# Designing a minibinder for a charged helical surface

How can a small protein grip a surface where alanines and larger hydrophobic side chains lie among arginines and acidic residues? Covering the nonpolar patches can favor binding, but stripping water from nearby charges is costly unless they find partners. This site on the antibiotic biosynthesis monooxygenase from Sphingopyxis poses that problem to a 67-residue minibinder.

Target sequence: MILITGHVILTPEHRERMIALGAEHSARSRGEPGCLAHHCHIDAVPRQARDGSAYECLTFVEEWESVDAVRAHFALPAARAFVADMRALSPQPPAIRIYAAEDMTAKLMG

Starting binder: MLTPEEKKKKIAVLREIVSDLKVYVPKATPEDRRFYAEVLLRFVKTEGLDPNDPDVKAEREFIKKLQ

A model of the two together, with the target as the first chain:
């Protein structure tokens, strides 16, 4: 199982556009082969930069069945367009981390 | 060409997108509404749905009534 976490810094100028693109991307991704979960959320608490200014983030949490499913996802024209949109609208590139992960729920909670 | 089951799933996804937009953007300017319509149309075309399908048109028309 592959876990992906990501976030994109929202700006006031592009906030509504970025939310709409994120909602479309997440819902579309949930319909892809091997997608186990895909969520797009605005952080409940704004983050603070070193200068004390506040900023919002759009956060993604994704679970994928396999490396092949993730590779197929990133190769899709619609997924590539989403990443390009985020790069164009956010002051920073999307921050993404990808993990090979094991569901430990039964082992730890059972 | 979409199978009936594939079409049903993709229409369900379209409805989810619209539902999410209602929650996050309860008020929209005319420009925002135009952009949301473009986002939905792009999804429809990319996923191989017929833009004139009654279920697809219903969701696309709803976005025009946000506010």
């Amino acid at each position: 199982m592959i876990l992906i976490t990501g976030h994109v810094i929202l700006t006031p100028e592009h906030r509504e556009r970025m939310i709409a693109l994120g909602a479309e991307h997440s819902a579309r991704s949930r319909g892809e082969p091997g997608c186990l979960a895909h969520h797009c959320h605005i952080d409940a608490v704004p983050r603070q930069a070193r200068d004390g200014s506040a900023y919002e983030c759009l956060t993604f949490v994704e679970e994928w069945e396999s490396v092949d499913a993730v590779r197929a996802h990133f190769a899709l024209p619609a997924a590539r367009a989403f990443v390009a949109d985020m790069r164009a609208l956010s002051p920073q590139p999307p921050a993404i981390r990808i993990y090979a992960a094991e569901d430990m729920t039964a082992k730890l909670m059972g | 060409m979409l199978t009936p089951e594939e079409k049903k799933k993709k229409i369900a996804v379209l409805r989810e997108i619209v539902s999410d937009l209602k929650v996050y953007v309860p008020k929209a300017t005319p420009e925002d509404r135009r952009f949301y319509a473009e986002v939905l149309l792009r999804f429809v075309k990319t996923e191989g749905l017929d833009p004139n399908d009654p279920d697809v048109k219903a969701e696309r028309e709803f976005i025009k009534k946000l506010q």

At the start, binder helix 1 lies against target I19, A20, E24, A27, R30 and I42, while helix 2 reaches target R17, A20, L21, E24, R28 and D85. All structures and effects on binding described here come from a predictive model, not from experiment. Each design mutates the incumbent, the best binder so far, and is compared with it.

## Design 1

Problem: What does E16→Y do in binder helix 1?

Solution: Predicted binding is weaker. Binder E16 forms a salt bridge with target R30, and with tyrosine there the model finds no reliable placement. The neutral ring probably cannot replace the charge pairing.

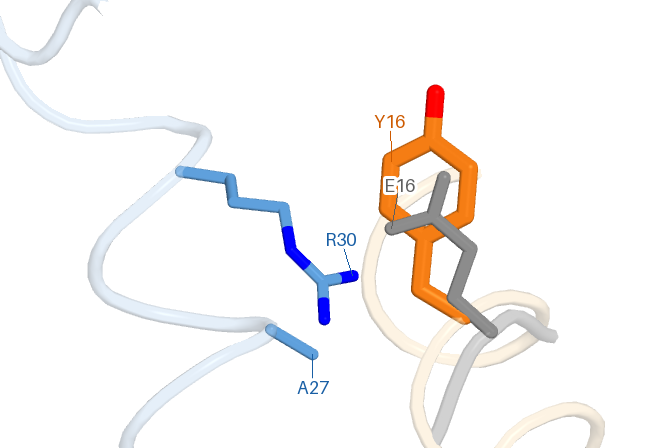
Binder E16→Y near target A27 and R30, with the old side chain gray, the new one orange and target residues blue. The close-ups each come from a single predicted structure, whose polar contacts are dashed; some don't hold up in repeat predictions, and the text doesn't count them.

## Design 2

Problem: How does the binder fare with I17→D/Y36→H, one mutation in each interface helix?

Solution: Predicted affinity falls. Binder I17 rests against target E24 and A27, and binder Y36 against target A20; the variant's pose is uncertain. Aspartate beside target E24 may be repelled, though either mutation could be responsible.

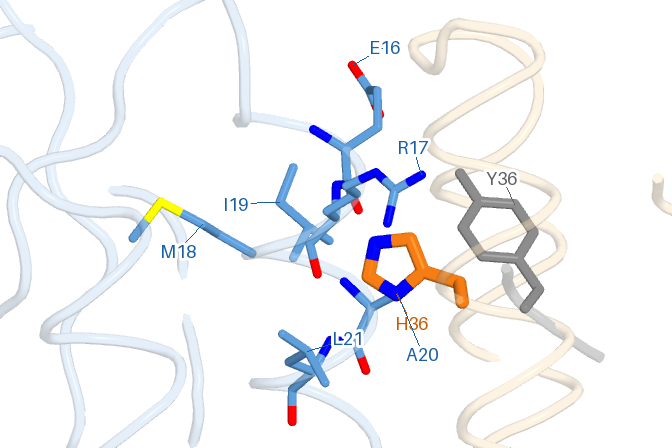
Binder Y36→H, superimposed beside the target stretch from E16 to L21.

## Design 3

Problem: What follows from E47→Y in binder helix 2?

Solution: The calculation disfavors it. Binder E47 lies against target R28, whereas the tyrosine variant has no dependable docking geometry. An acid plausibly suits that positive neighbor better than a bulky ring does.

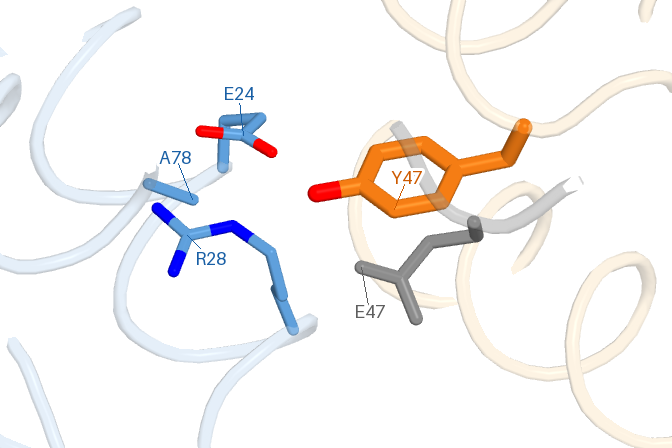
Binder E47→Y with target E24, R28 and A78.

## Design 4

Problem: What happens when I17→H/F43→N makes two binder positions polar?

Solution: The pair is expected to reduce affinity. Binder I17 and F43 together cover target E24, A27 and R28, and without them no clear binding mode emerges. Even charged residues offer carbon chains to pack against, so lost nonpolar contact is a reasonable explanation.

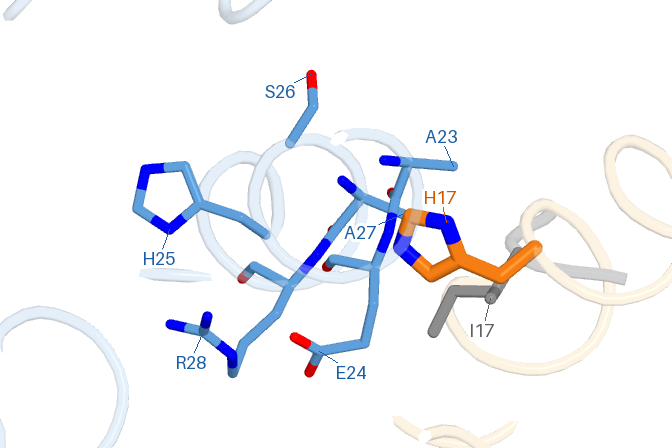
An overlay of binder I17→H near target A23, E24, A27 and R28.

## Design 5

Problem: What is the effect of two isoleucines in binder helix 2, F35→I/L41→I?

Solution: Predicted binding is much stronger, and this becomes the incumbent. Binder F35 touches target R17 and L21, while I35 touches target E16 and R17. Binder position 41 makes no lasting contact in either form.

Elsewhere, binder K9 gains a hydrogen bond to the backbone of target G31, and binder Y36 and V39 leave target A20 and E24, respectively. The smaller side chain at 35 may let the helix settle differently, but neither mutation can be credited alone.

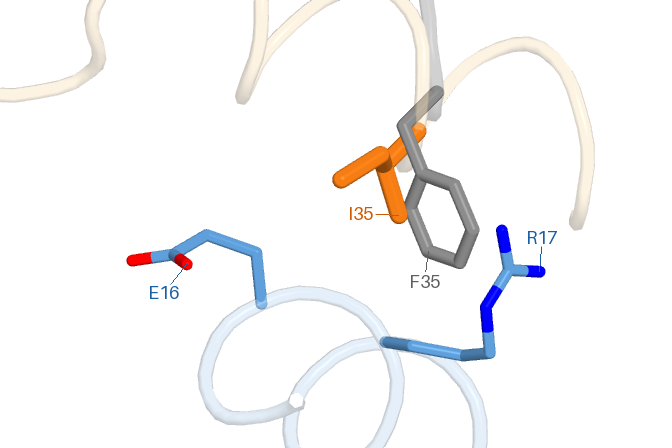
Binder F35→I, superimposed beside target E16 and R17.

## Design 6

Problem: Does R33→K, which keeps the binder's charge, make a difference?

Solution: Predicted affinity rises, and K33 joins the incumbent. Neither side chain steadily touches the target, and the hydrogen bond from binder K9 to target G31 disappears. The contacts do not explain the gain.

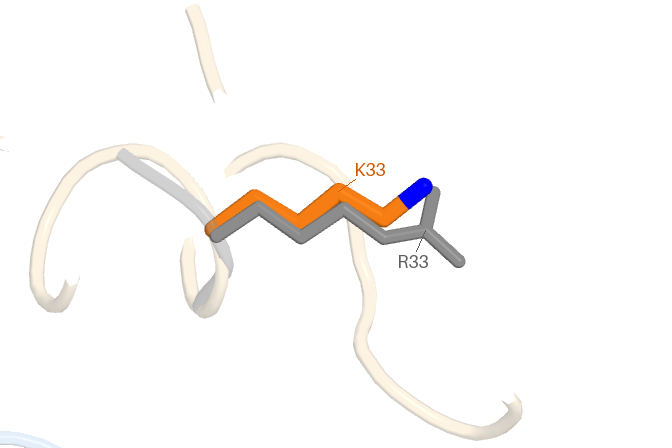
Binder R33→K, with no target residue close enough to draw.

## Design 7

Problem: What comes of replacing two binder tyrosines, Y24→K/Y36→H?

Solution: The combination is predicted to be strongly deleterious. Binder Y24 sits against target I19 and I42, and binder Y36 now meets target E16; the variant cannot be placed reliably. Lysine may be a poor partner for two isoleucines, although Y36→H, shared with design 2, could also contribute.

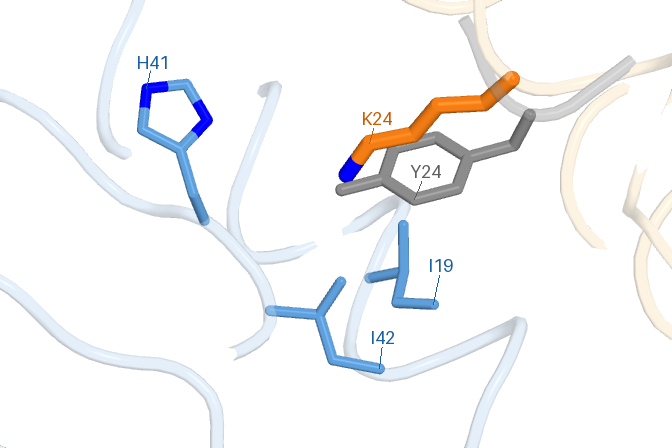
An overlay of binder Y24→K near target I19, H41 and I42.

## Design 8

Problem: How do two new aromatic side chains, V13→W/R42→Y, affect the binder?

Solution: Predicted affinity falls sharply. Binder V13 fits against target A27 and R28, and binder R42, initially paired with target D85, now forms a salt bridge with target E24. The variant has no convincing pose. Tryptophan may crowd a close fit, while tyrosine gives up a complementary charge.

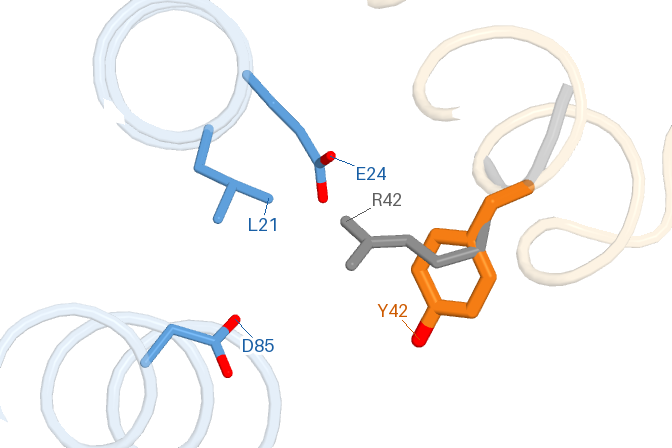
Binder R42→Y, superimposed near target L21, E24 and D85.

## Design 9

Problem: What does K7→R do near the start of binder helix 1?

Solution: Predicted binding is weaker. Neither residue has a stable target contact, so the interface offers no explanation. Even a conservative mutation outside the contact surface can shift a prediction.

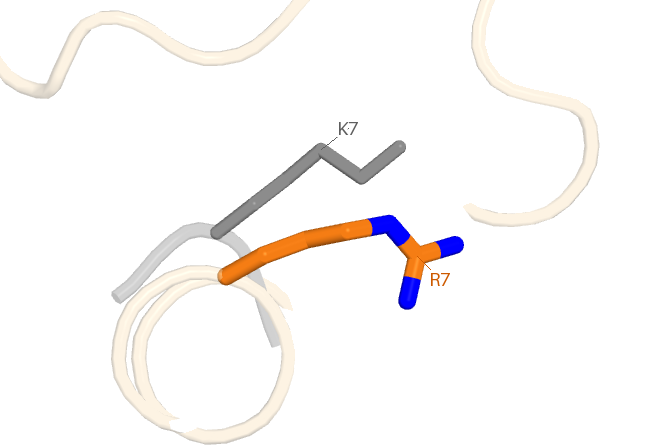
Binder K7→R, with no target residue within drawing range.

## Design 10

Problem: How does binder helix 1 respond to V23→P/Y24→H?

Solution: The pair is predicted to be beneficial, and both mutations pass into the incumbent. Binder H24 keeps the tyrosine's contact with target I19 but not with I42, and position 23 has no steady target partner before or after. Proline restricts the backbone and might help position the neighboring ring, but the contacts alone do not account for the improvement.

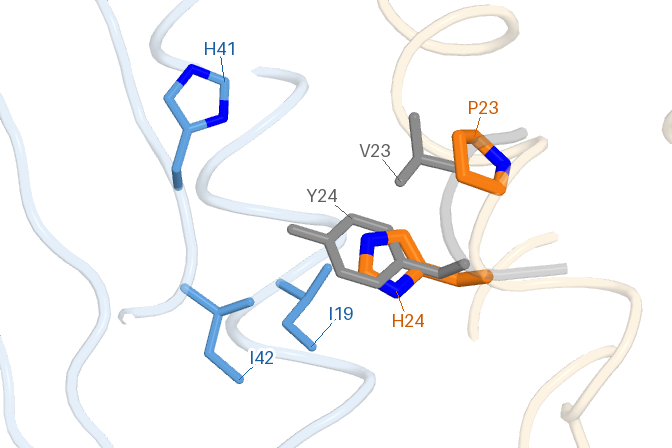
Binder V23→P/Y24→H with target I19, H41 and I42.

## Design 11

Problem: What if K9→L/E47→Q removes one positive and one negative charge from the binder?

Solution: The calculation strongly disfavors this design. In the incumbent, binder E47 forms a salt bridge with target R28. Q47 makes no lasting contact, and binder F43 also loses its hold on that arginine. Binder position 9 is unengaged in both forms, so the missing acid is the likelier cause, consistent with design 3.

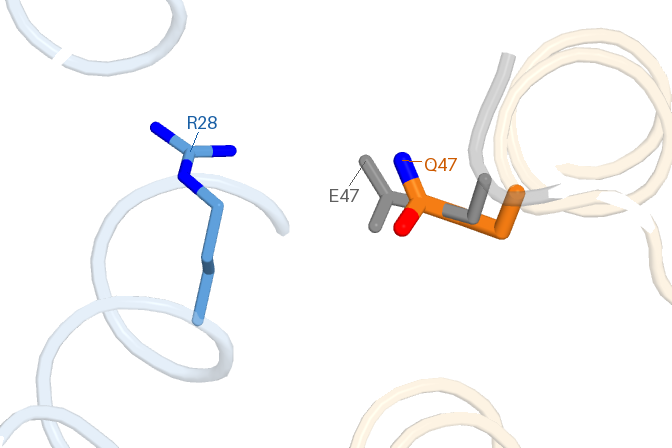
Binder E47→Q beside target R28.

## Design 12

Problem: What results from I17→V/L21→R in binder helix 1?

Solution: Predicted binding is far weaker. Binder I17 now covers target A23 and E24, and binder L21 covers target A20; the variant's placement is unresolved. Valine offers less packing surface, and arginine brings charge to a nonpolar spot, so both may contribute.

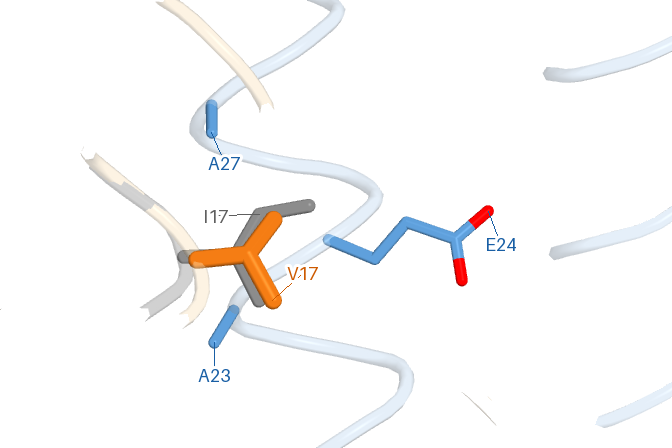
An overlay of binder I17→V near target A23, E24 and A27.

## Design 13

Problem: How does L21→F, which keeps this binder position hydrophobic, compare?

Solution: It is expected to reduce affinity greatly. Binder F21 still touches target A20, but binder I17, H24 and Y36 lose target A23, I19 and E16, respectively. Contacts of the starting design return: binder Y36 with target A20, binder V39 with target E24, and binder R42 with target D85. The larger ring appears to push the interface toward its earlier arrangement.

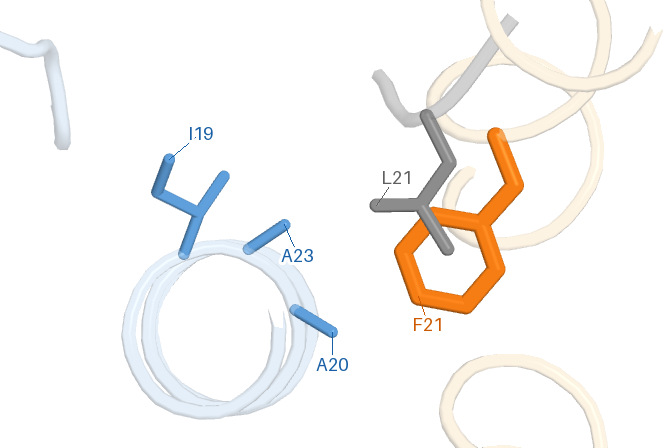
Binder L21→F with target I19, A20 and A23.

## Design 14

Problem: What happens when D32→P/E38→Y replaces two acids in binder helix 2?

Solution: Predicted affinity falls steeply. Binder D32 touches target E16 despite their like charges, and binder E38 forms a salt bridge with target R17. The variant yields no trustworthy pose. Any relief from repulsion is perhaps outweighed by losing that bridge or by proline disturbing the helix.

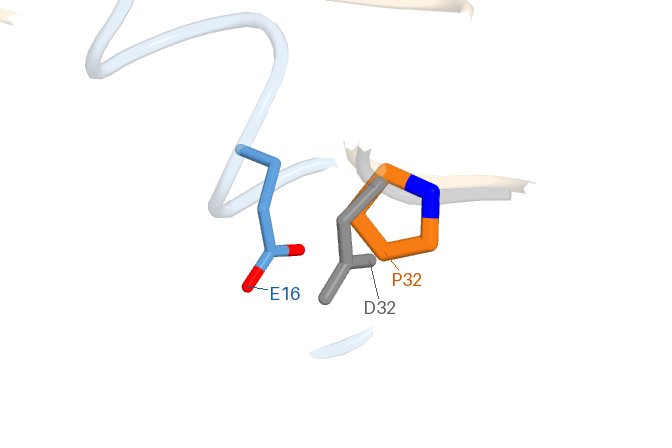
Binder D32→P beside target E16.

## Design 15

Problem: What does shortening a side chain with K10→A do in binder helix 1?

Solution: The mutation is predicted to be about neutral, and the incumbent keeps K10. Neither lysine nor alanine consistently reaches the target, which fits the lack of effect.

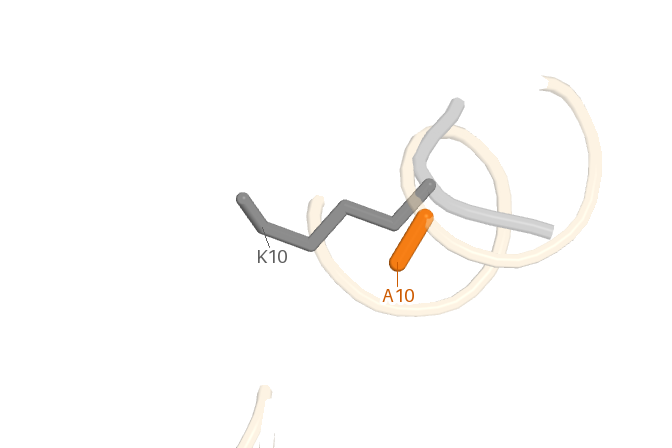
Binder K10→A, with no target residue near enough to show.

## Design 16

Problem: How does the binder fare with E16→N/R42→K, which keeps both positions polar?

Solution: Predicted binding is much weaker. Binder E16 pairs with target R30 and binder R42 with target E24, and the variant has no well-defined placement. Asparagine lacks the charge, echoing design 1, while lysine keeps its charge but has less reach and fewer hydrogen-bonding options than arginine. Their separate effects are unknown.

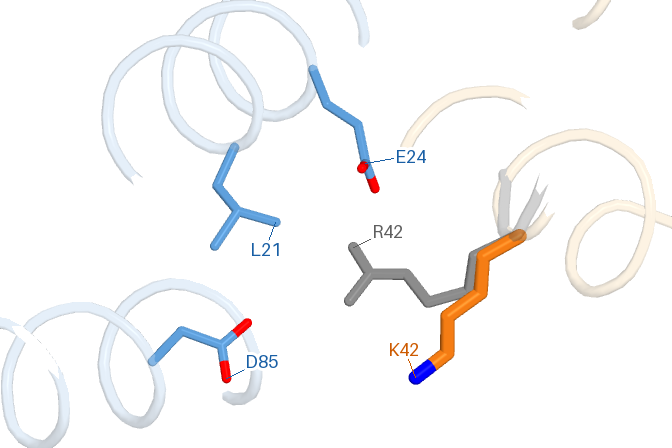
Binder R42→K, superimposed near target L21, E24 and D85.

## What this target wants from a binder

The best design overall is design 10, which carries V23→P/Y24→H/R33→K/F35→I/L41→I. Its predicted binding is much stronger than that of the starting binder, and its interface is modelled with confidence.

Final binder: MLTPEEKKKKIAVLREIVSDLKPHVPKATPEDKRIYAEVLIRFVKTEGLDPNDPDVKAEREFIKKLQ

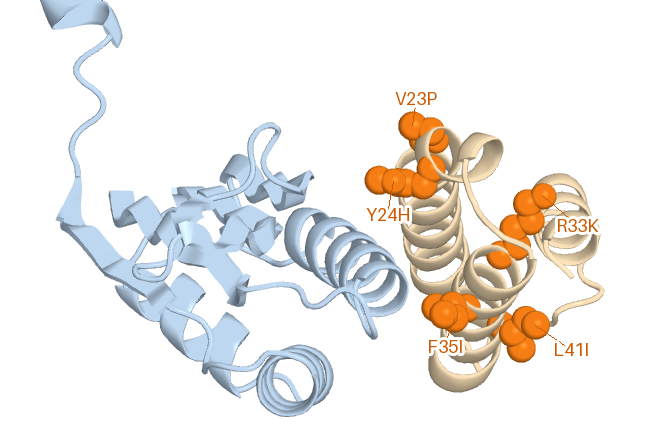
The whole final complex, with the target pale blue, the binder pale orange and side chains that differ from the start as orange spheres.

The predictions favor a hydrophobic center with carefully sized side chains. On binder helix 1, the aliphatic V13, I17 and L21 cover target A27, A23 and A20, and the ring of H24 meets target I19. On helix 2, binder I35 meets target E16 and R17, binder V39 covers target A20 and L21, and binder F43 lies across target E24 and R28. Binder I35 and H24 are favored in company with I41 and P23, respectively, and K33 is favored for reasons the contacts do not reveal.

Around that center, the calculation favors complementary charges: binder E16 and D20 for target R30, binder E47 for target R28, binder E38 for target R17, and binder R42 for target E24. The case is clearest for the acids at binder positions 16 and 47, where single mutations lower predicted affinity.

The predictions argue against neutralizing those acids or enlarging binder L21 to phenylalanine. With less certainty, because the mutations come in pairs, they also discourage polar or smaller residues at binder positions 17 and 43, positive charge at 21 or 24, tryptophan at 13, proline at 32, histidine at 36, and replacing E38 or R42.